Mutations in an antibody Fv modelled against a bacterial glutaredoxin

Target, glutaredoxin: MIELYLSEHCPYCVKVRNAMEEMQIPYVLRPVIVRSETPIALELKGRGGKAQVPYLVDPDRNVEMYESDDIIDYVRKHSDALLSE

Starting Fv (heavy chain HC and light chain LC, each numbered sequentially; residues without a chain label are the target's): VH: EVQLQESGPSLVKPSQTLSLTCSVTGDTARYMIWSWIRKFPGNKLEYMGYILLSGETGYHPSLKSRISITRDTSKNQHYLQLSSVTTEDTATYYCANRTGVYWGEGTLVTVSA VL: DIVLTQSPATLSVTPGDSVSLSCRASQSILTLLHWYQQKSHESPRLLIKYASTRLSGIPSRFSGSGSGTDFTLSINSVETEDFGMYFCQQVPGAIWTFGGGTKLEIK

Predicted structure:
Amino acid sequence: MIELYLSEHCPYCVKVRNAMEEMQIPYVLRPVIVRSETPIALELKGRGGKAQVPYLVDPDRNVEMYESDDIIDYVRKHSDALLSE
Amino acid sequence: EVQLQESGPSLVKPSQTLSLTCSVTGDTARYMIWSWIRKFPGNKLEYMGYILLSGETGYHPSLKSRISITRDTSKNQHYLQLSSVTTEDTATYYCANRTGVYWGEGTLVTVSA
Amino acid sequence: DIVLTQSPATLSVTPGDSVSLSCRASQSILTLLHWYQQKSHESPRLLIKYASTRLSGIPSRFSGSGSGTDFTLSINSVETEDFGMYFCQQVPGAIWTFGGGTKLEIK
């Protein structure tokens, strides 16, 4: 199951959440307080190099990425596999 | 699955630019964050930097003035350039993804007059 | 700014011995630490992610523990294929930092 690092008020995160709802693809939410040193924010910076949201983790394919449009494109292209989980 | 292979010259003269290519295969390779790491004589590892899918980079502070990492997504390749090399840049150079799961075989680059 | 100190630098053992390798961080990194093995003439191999999560395909004799500043890689009943270098890597931050390594060698 994919994981999404998101912040509730980030417009790009809202864009990703809306796309996931439209595609009916389940995911694990990892809530990020941006510009913080919480455990989740530190982990995110370690994963991608920046404490920036939205961020995708697909552990089954070892893929991780920033950018809402790239995330949506990736999920859409892999939607059949992600729905069969 | 995902496979990586470094290529480039094995010998570079001091003051020149070291240029390496990482060629990647695999269905999900184009989406990954790519890294360059080097191993010095004496088994010391140094993370050199990364490149995101967007082309944005992050570099080790000690290399920031001399390093450039670029990518060509259509060729599934990413590149390392390190300028003004000295004998202290002699190392085995690896490309790897940012999760640390996939590594190339490594290529030894010797900097010698 | 985070320094990882691995000890011992060299560990000489007989196959069948159980061993522990230490990695100490200069400040807390929570559980954000990876362990790699590198055998002669091979690339690094990720063994343990996030202090204690073993990757698929890694033998169960390898285990990781610790949090904060003190981390341990344990190998129960060392096999001949286990000899080589072991590195810890801190995860927090844009730039990875590696420890100096521990060489596991045959006695």

No experimental measurements were used, and all structures and binding effects are computational predictions.

Round 1. HC R30K/R98L altered two arginines. HC R30, in CDR-H1, lay near the like-charged target K77, and HC R98, in CDR-H3, hydrogen-bonded to the backbone of G46 and R47. The change greatly decreased predicted affinity, so the starting design remained the parent sequence. The variant could not be placed reliably. Lysine preserves the charge near K77, while leucine cannot donate side-chain hydrogen bonds, a possible cost.

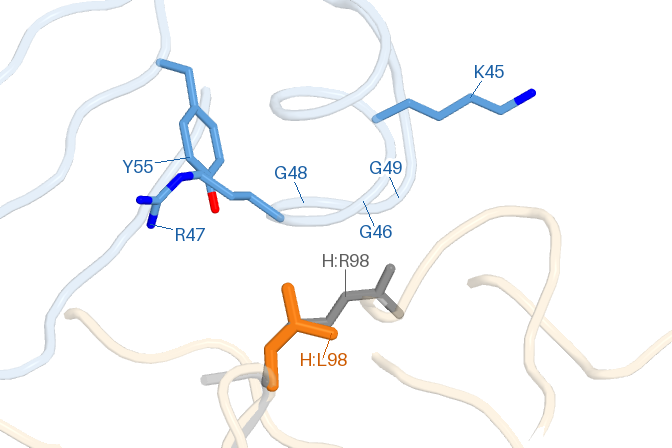
HC R98L, overlaid on the earlier design's pose near target G46 and R47, with the old side chain gray, the new one orange and target residues blue. Only one of the repeated predictions is pictured each time, with dashes for its possible hydrogen bonds; only those that persist from model to model count as bonds in the text.

Round 2. HC Y31H/Y102F replaced two tyrosines. HC Y31 rested against M65, Y74 and H78, while HC Y102 contacted N62 and hydrogen-bonded to it. After these mutations, the binder showed a predicted loss in affinity relative to the parent sequence. Its pose was uncertain. Histidine offers less nonpolar surface and phenylalanine lacks the hydroxyl, so either could have contributed.

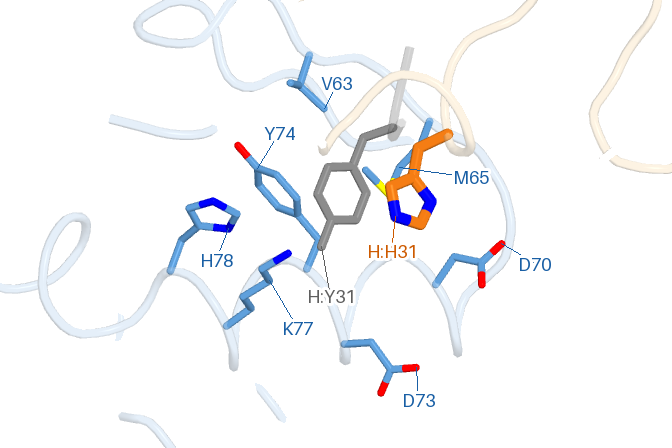
HC Y31H beside target M65, Y74 and H78.

Round 3. HC Y31M/I33T changed the same CDR-H1 tyrosine and an isoleucine that grazed R47, G48, Y55 and E64. The binder was predicted to bind much less readily. No dependable pose emerged. A flexible methionine may substitute poorly for a flat ring against Y74 and H78, although the more polar threonine could also have mattered.

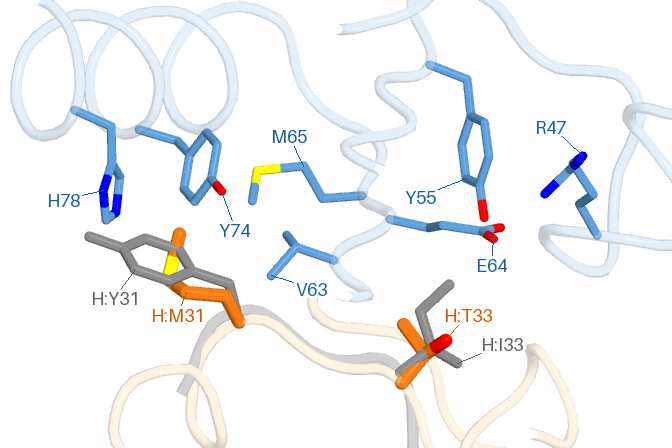
HC Y31M/I33T with target Y55, E64, M65, Y74 and H78.

Round 4. HC T28W/E56D modified a CDR-H1 threonine touching V63 and a CDR-H2 glutamate salt-bridged to K50. The pair appeared to help predicted binding greatly and was carried into the parent sequence. HC W28 reached R61, Y74 and H78, and HC D56 kept the salt bridge. HC Y31 gained a hydrogen bond to H78 and HC L53 met M65, while HC T99 eased away from E64. The broad indole plausibly covered surface beyond threonine's reach, but neither mutation was tested alone.

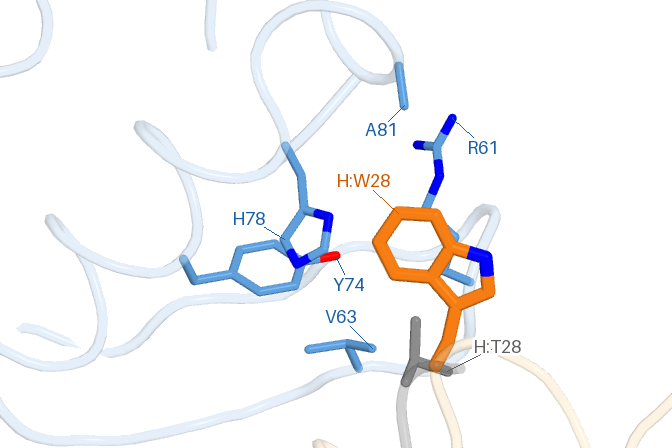
HC T28W among target R61, V63, Y74 and H78.

Round 5. HC R98F with LC G93S replaced the arginine bonded to the G46 and R47 backbone and a CDR-L3 glycine skimming K45 and G46. Together they yielded a far looser predicted binder, and the parent sequence stood. The model did not settle on a pose. Phenylalanine, like leucine, has no donor for backbone carbonyls, though the serine's effect was not separated.

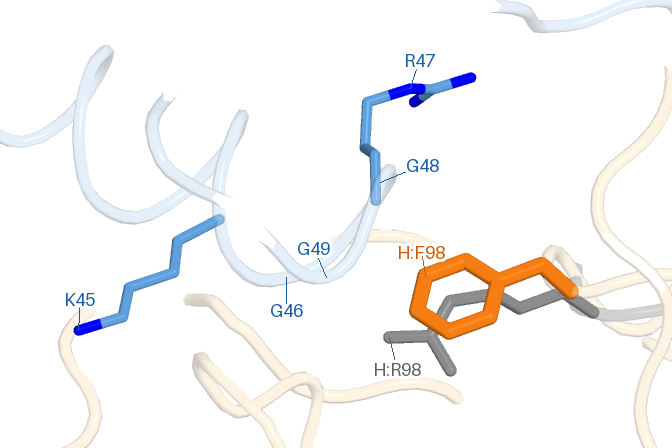
HC R98F near target G46, R47 and G48.

Round 6. LC L32W/G93L enlarged a CDR-L1 leucine lying against L42 and E43, along with the same CDR-L3 glycine. The change sharply decreased predicted affinity. LC W32 kept both contacts and added P39, whereas LC L93 only brushed G46. These contacts did not explain the loss; the added bulk may have strained the loops.

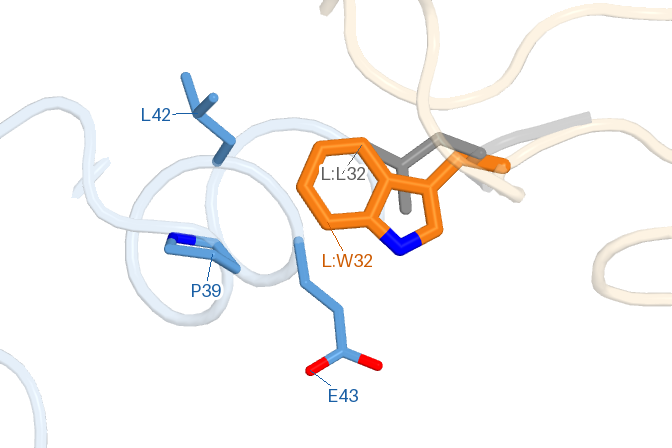
LC L32W against target P39, L42 and E43.

Round 7. HC R98S with LC P92D exchanged the backbone-binding arginine and a CDR-L3 proline in marginal contact with G46. The binder then showed a large predicted loss in affinity. Its placement was unreliable. Serine is probably too short to reproduce arginine's hydrogen bonds, and aspartate introduced a charge while removing proline's constraint on the loop.

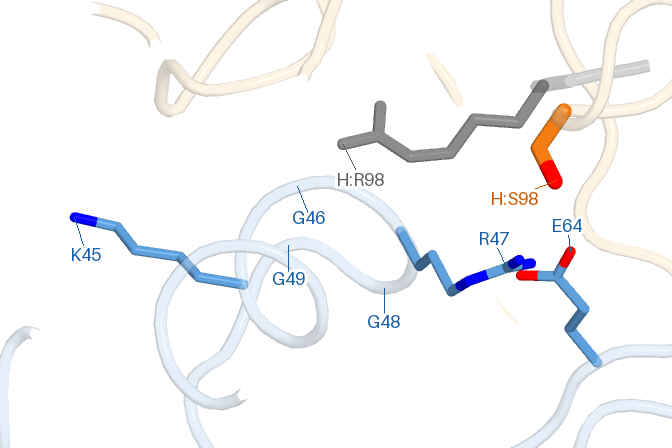
HC R98S near target G46, R47 and E64.

Round 8. HC L52M with LC A94L changed a CDR-H2 leucine against Y66 and a CDR-L3 alanine against G49. The variant was expected to bind far less readily. No trustworthy pose was available to show why. Close approach to a target glycine may leave little room for leucine, and methionine may have fitted Y66 less well.

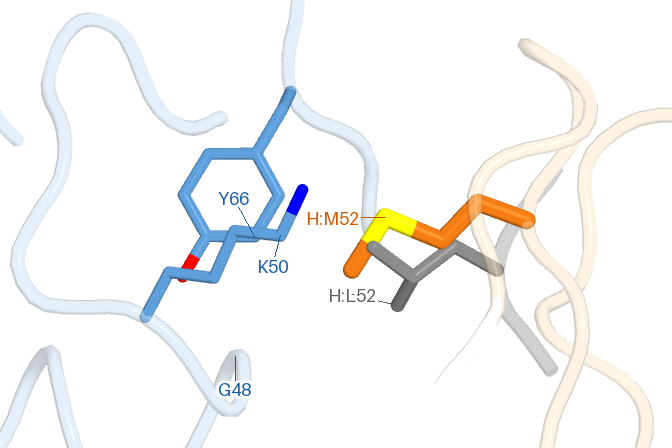
HC L52M beside target G48, K50 and Y66.

Round 9. HC T99R with LC W96N replaced a CDR-H3 threonine lightly touching N62 and E64, and a CDR-L3 tryptophan that covered G46 and hydrogen-bonded to its backbone. The pair appeared to hurt predicted binding severely. HC R99 formed a salt bridge with E64 but also pressed against the positive R47, and LC N96 scarcely reached G46. Repulsion and lost packing may have outweighed both the salt bridge and a new backbone hydrogen bond between HC Y31 and E64.

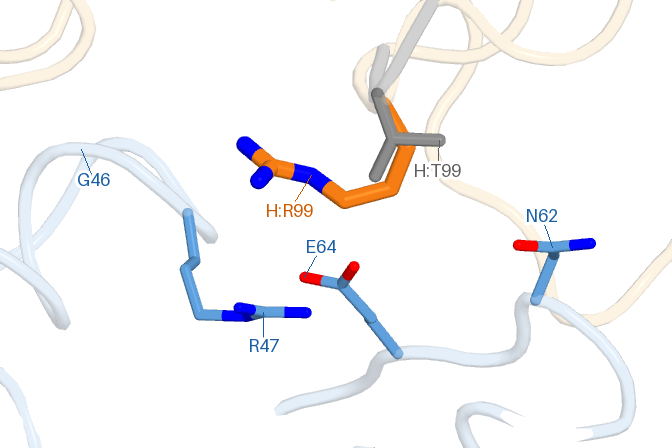
HC T99R with target R47, N62 and E64.

Round 10. HC T99L/Y102F removed two hydroxyls near N62, of which the tyrosine's was hydrogen-bonded to it. This yielded a much looser binder in the prediction. Both new side chains lay against N62 without bonding to it. HC Y31 lost its hydrogen bond to H78 and HC L53 left M65, although contacts formed with G48, G49 and K50. The amide of N62 may be poorly served by purely nonpolar neighbours.

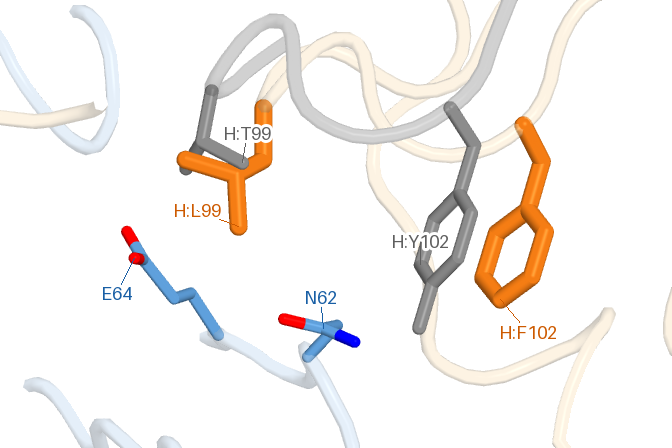
HC T99L/Y102F beside target N62 and E64.

Round 11. HC I33K with LC Y50N altered the isoleucine bordering R47, G48, Y55 and E64, and a CDR-L2 tyrosine resting on E43. The change greatly decreased computed affinity. The pose was unresolved. Lysine could have placed an unfavorable charge near R47, and asparagine offered less contact surface than tyrosine.

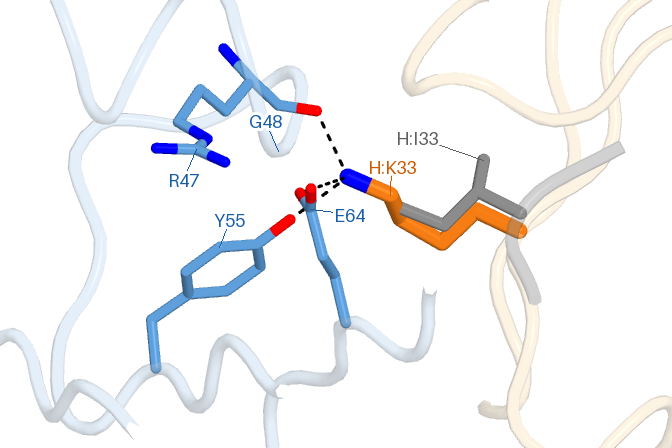
HC I33K among target R47, G48, Y55 and E64.

Round 12. HC Y102W with LC V91D replaced the tyrosine bonded to N62 and a CDR-L3 valine at the edge of G46. Predicted affinity afterwards fell far below that of the parent sequence. HC W102 made only slight contact with N62, LC D91 sat against G46, and HC L53 lost M65 while LC A94 gained K45. The missing hydrogen bond and a carboxylate with no evident charge partner were both plausible costs.

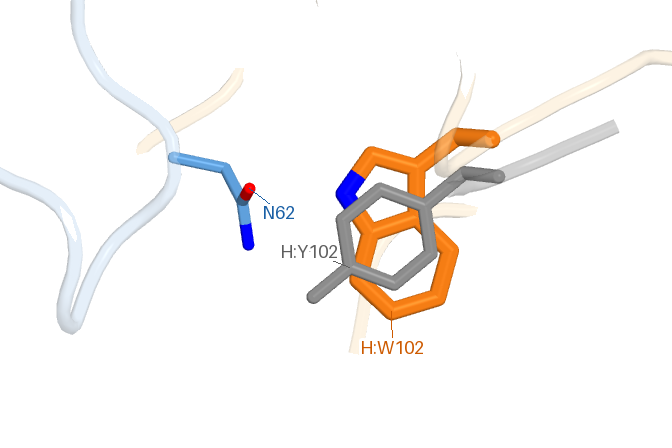
HC Y102W beside target N62.

Round 13. HC V101I with LC L32D changed a CDR-H3 valine just reaching N62 and the leucine against L42 and E43. The binder was predicted to engage the target much less readily. It could not be positioned with confidence. Aspartate would suit neither the hydrophobic L42 nor the acidic E43, although the isoleucine could not be excluded as a cause.

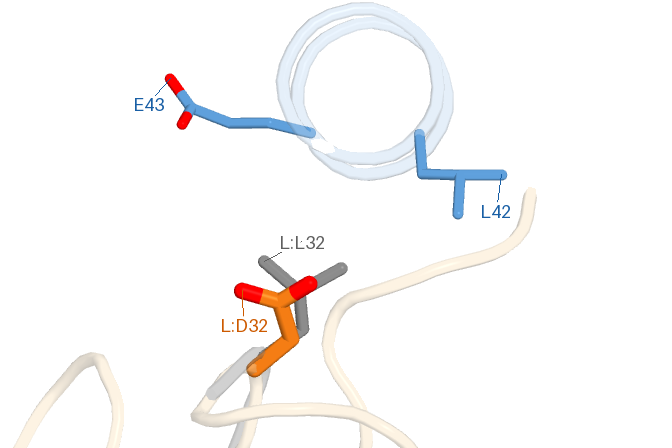
LC L32D beside target L42 and E43.

Round 14. HC Y31L with LC A94L again changed the alanine against G49, along with the tyrosine that now contacted V63, M65, Y74 and H78 and hydrogen-bonded to the last. The combination appeared to hurt predicted binding greatly. The resulting pose was doubtful. Leucine at HC 31 supplies neither ring nor hydroxyl, but LC A94L had also accompanied the loss in round 8, leaving the cause ambiguous.

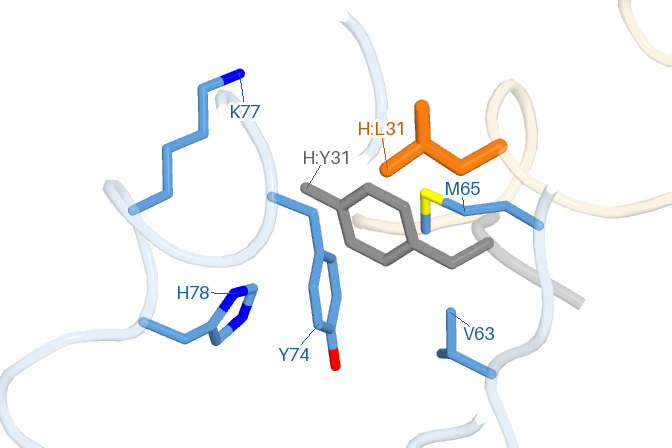
HC Y31L among target V63, M65, Y74 and H78.

Round 15. HC T99N with LC W96F revisited the threonine grazing N62 and E64 and the tryptophan bonded to the G46 backbone. The pair yielded a tighter predicted binder, which became the parent sequence. HC N99 hydrogen-bonded to N62, and LC F96 still covered G46 without a hydrogen bond. A neutral amide may suit N62 better than leucine or arginine, and a ring over G46 may matter more than the indole's bond; the two effects were not isolated.

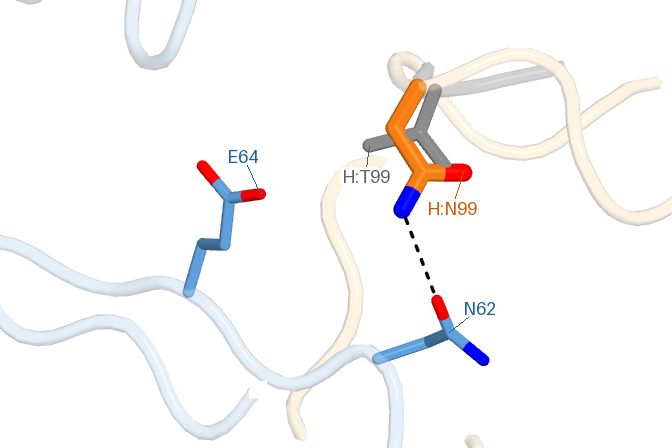
HC T99N beside target N62 and E64.

Round 16. LC Y50D/G93Q replaced a tyrosine lying across E43 and R47 and the glycine near K45 and G46. The change left predicted affinity about the same and was not retained. LC D50 made no lasting contact, LC Q93 remained peripheral, and HC R98 lost its packing against R47. New contacts from HC Y31 to E64, HC I33 to Y55 and HC Y50 to G49 may have compensated, suggesting that neither mutated residue was indispensable.

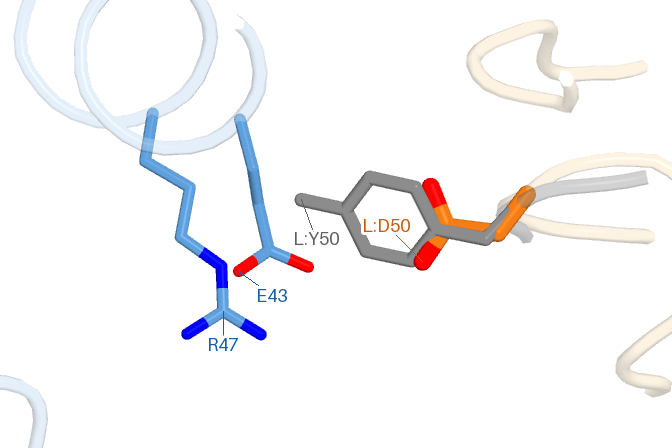
LC Y50D near target E43 and R47.

Round 17. HC L53V with LC P92L changed a CDR-H2 leucine against M65 and the proline skirting L42, K45 and G46. With these mutations, the binder showed a predicted gain in affinity and became the parent sequence. HC V53 still met M65, both LC L92 and LC L30 contacted L42, and HC Y31 formed a backbone hydrogen bond with E64. HC W28 lost contact with A81, as did HC Y50 with G49. Better hydrophobic enclosure of L42 was a plausible reason, though the valine may have contributed.

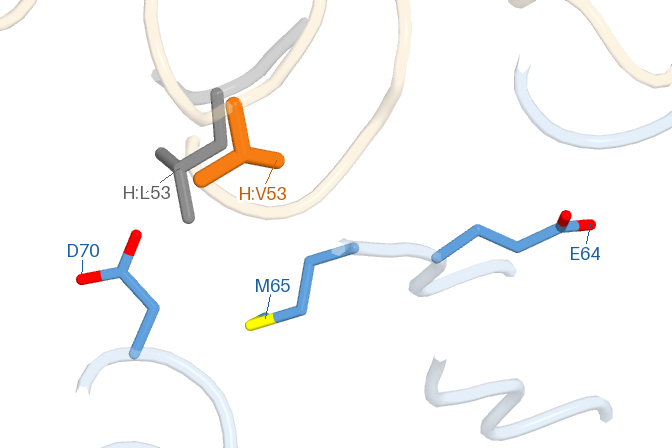
HC L53V near target E64, M65 and D70.

Round 18. HC L52F/Y102N replaced the leucine against G48 and Y66 and the tyrosine bonded to N62. The variant was predicted to bind far less readily. HC F52 kept the same partners, but HC N102 hardly reached N62. The backbone bond from HC Y31 to E64 and the HC V53 contact with M65 disappeared, while LC Y50 gained a hydrogen bond to R47. Asparagine was probably too short, although phenylalanine may also have shifted the fit.

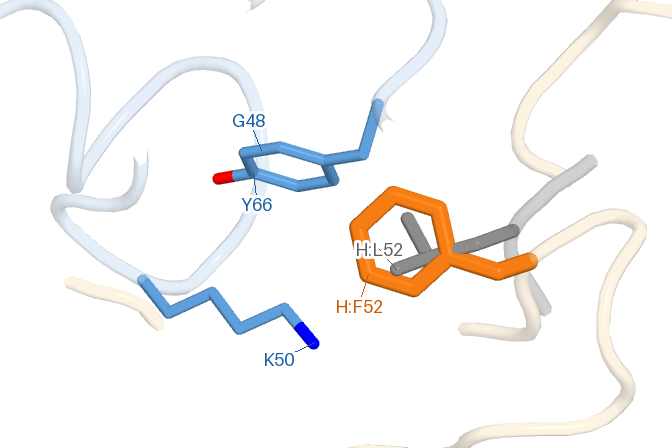
HC L52F beside target G48, K50 and Y66.

The best design came from round 17 and carried HC T28W/L53V/E56D/T99N and LC P92L/W96F. It had a confidently modelled interface and was predicted to bind far better than the starting Fv.

Final sequence: VH: EVQLQESGPSLVKPSQTLSLTCSVTGDWARYMIWSWIRKFPGNKLEYMGYILVSGDTGYHPSLKSRISITRDTSKNQHYLQLSSVTTEDTATYYCANRNGVYWGEGTLVTVSA VL: DIVLTQSPATLSVTPGDSVSLSCRASQSILTLLHWYQQKSHESPRLLIKYASTRLSGIPSRFSGSGSGTDFTLSINSVETEDFGMYFCQQVLGAIFTFGGGTKLEIK

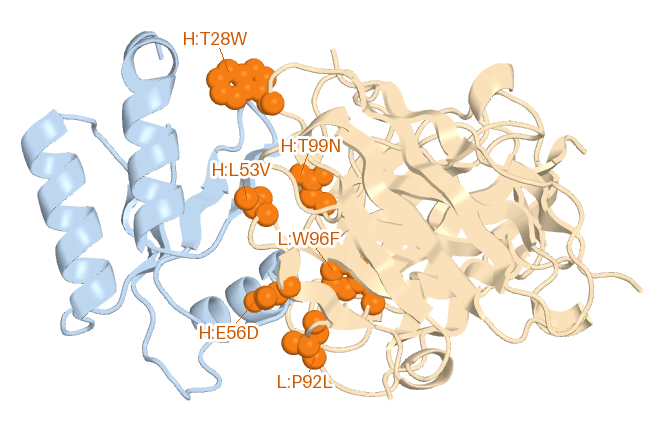
The final complex, with the target pale blue, the binder pale orange and side chains that differ from the start shown as orange spheres.

The predictions favored large aromatics at HC 28 and HC 31, over the surface formed by strand residues V63 and M65 and helix residues Y74 and H78. They favored arginine at HC 98 for the G46 and R47 backbone, and neutral hydrogen-bonding partners for N62, namely asparagine at HC 99 and tyrosine at HC 102. Around these sat an acid at HC 56 for K50, aliphatic side chains at HC 52 and HC 53 for Y66 and M65, leucines at LC 30, LC 32 and LC 92 around L42, phenylalanine at LC 96 over G46, and a small alanine at LC 94 against G49.

The predictions disfavored variants that replaced HC Y31, HC R98 or HC Y102, added positive charge near R47 at HC 33 or HC 99, placed aspartate at LC 32, LC 91 or LC 92, or enlarged LC 32 or LC 94. Because every round combined two mutations, these preferences for individual positions remain inferences.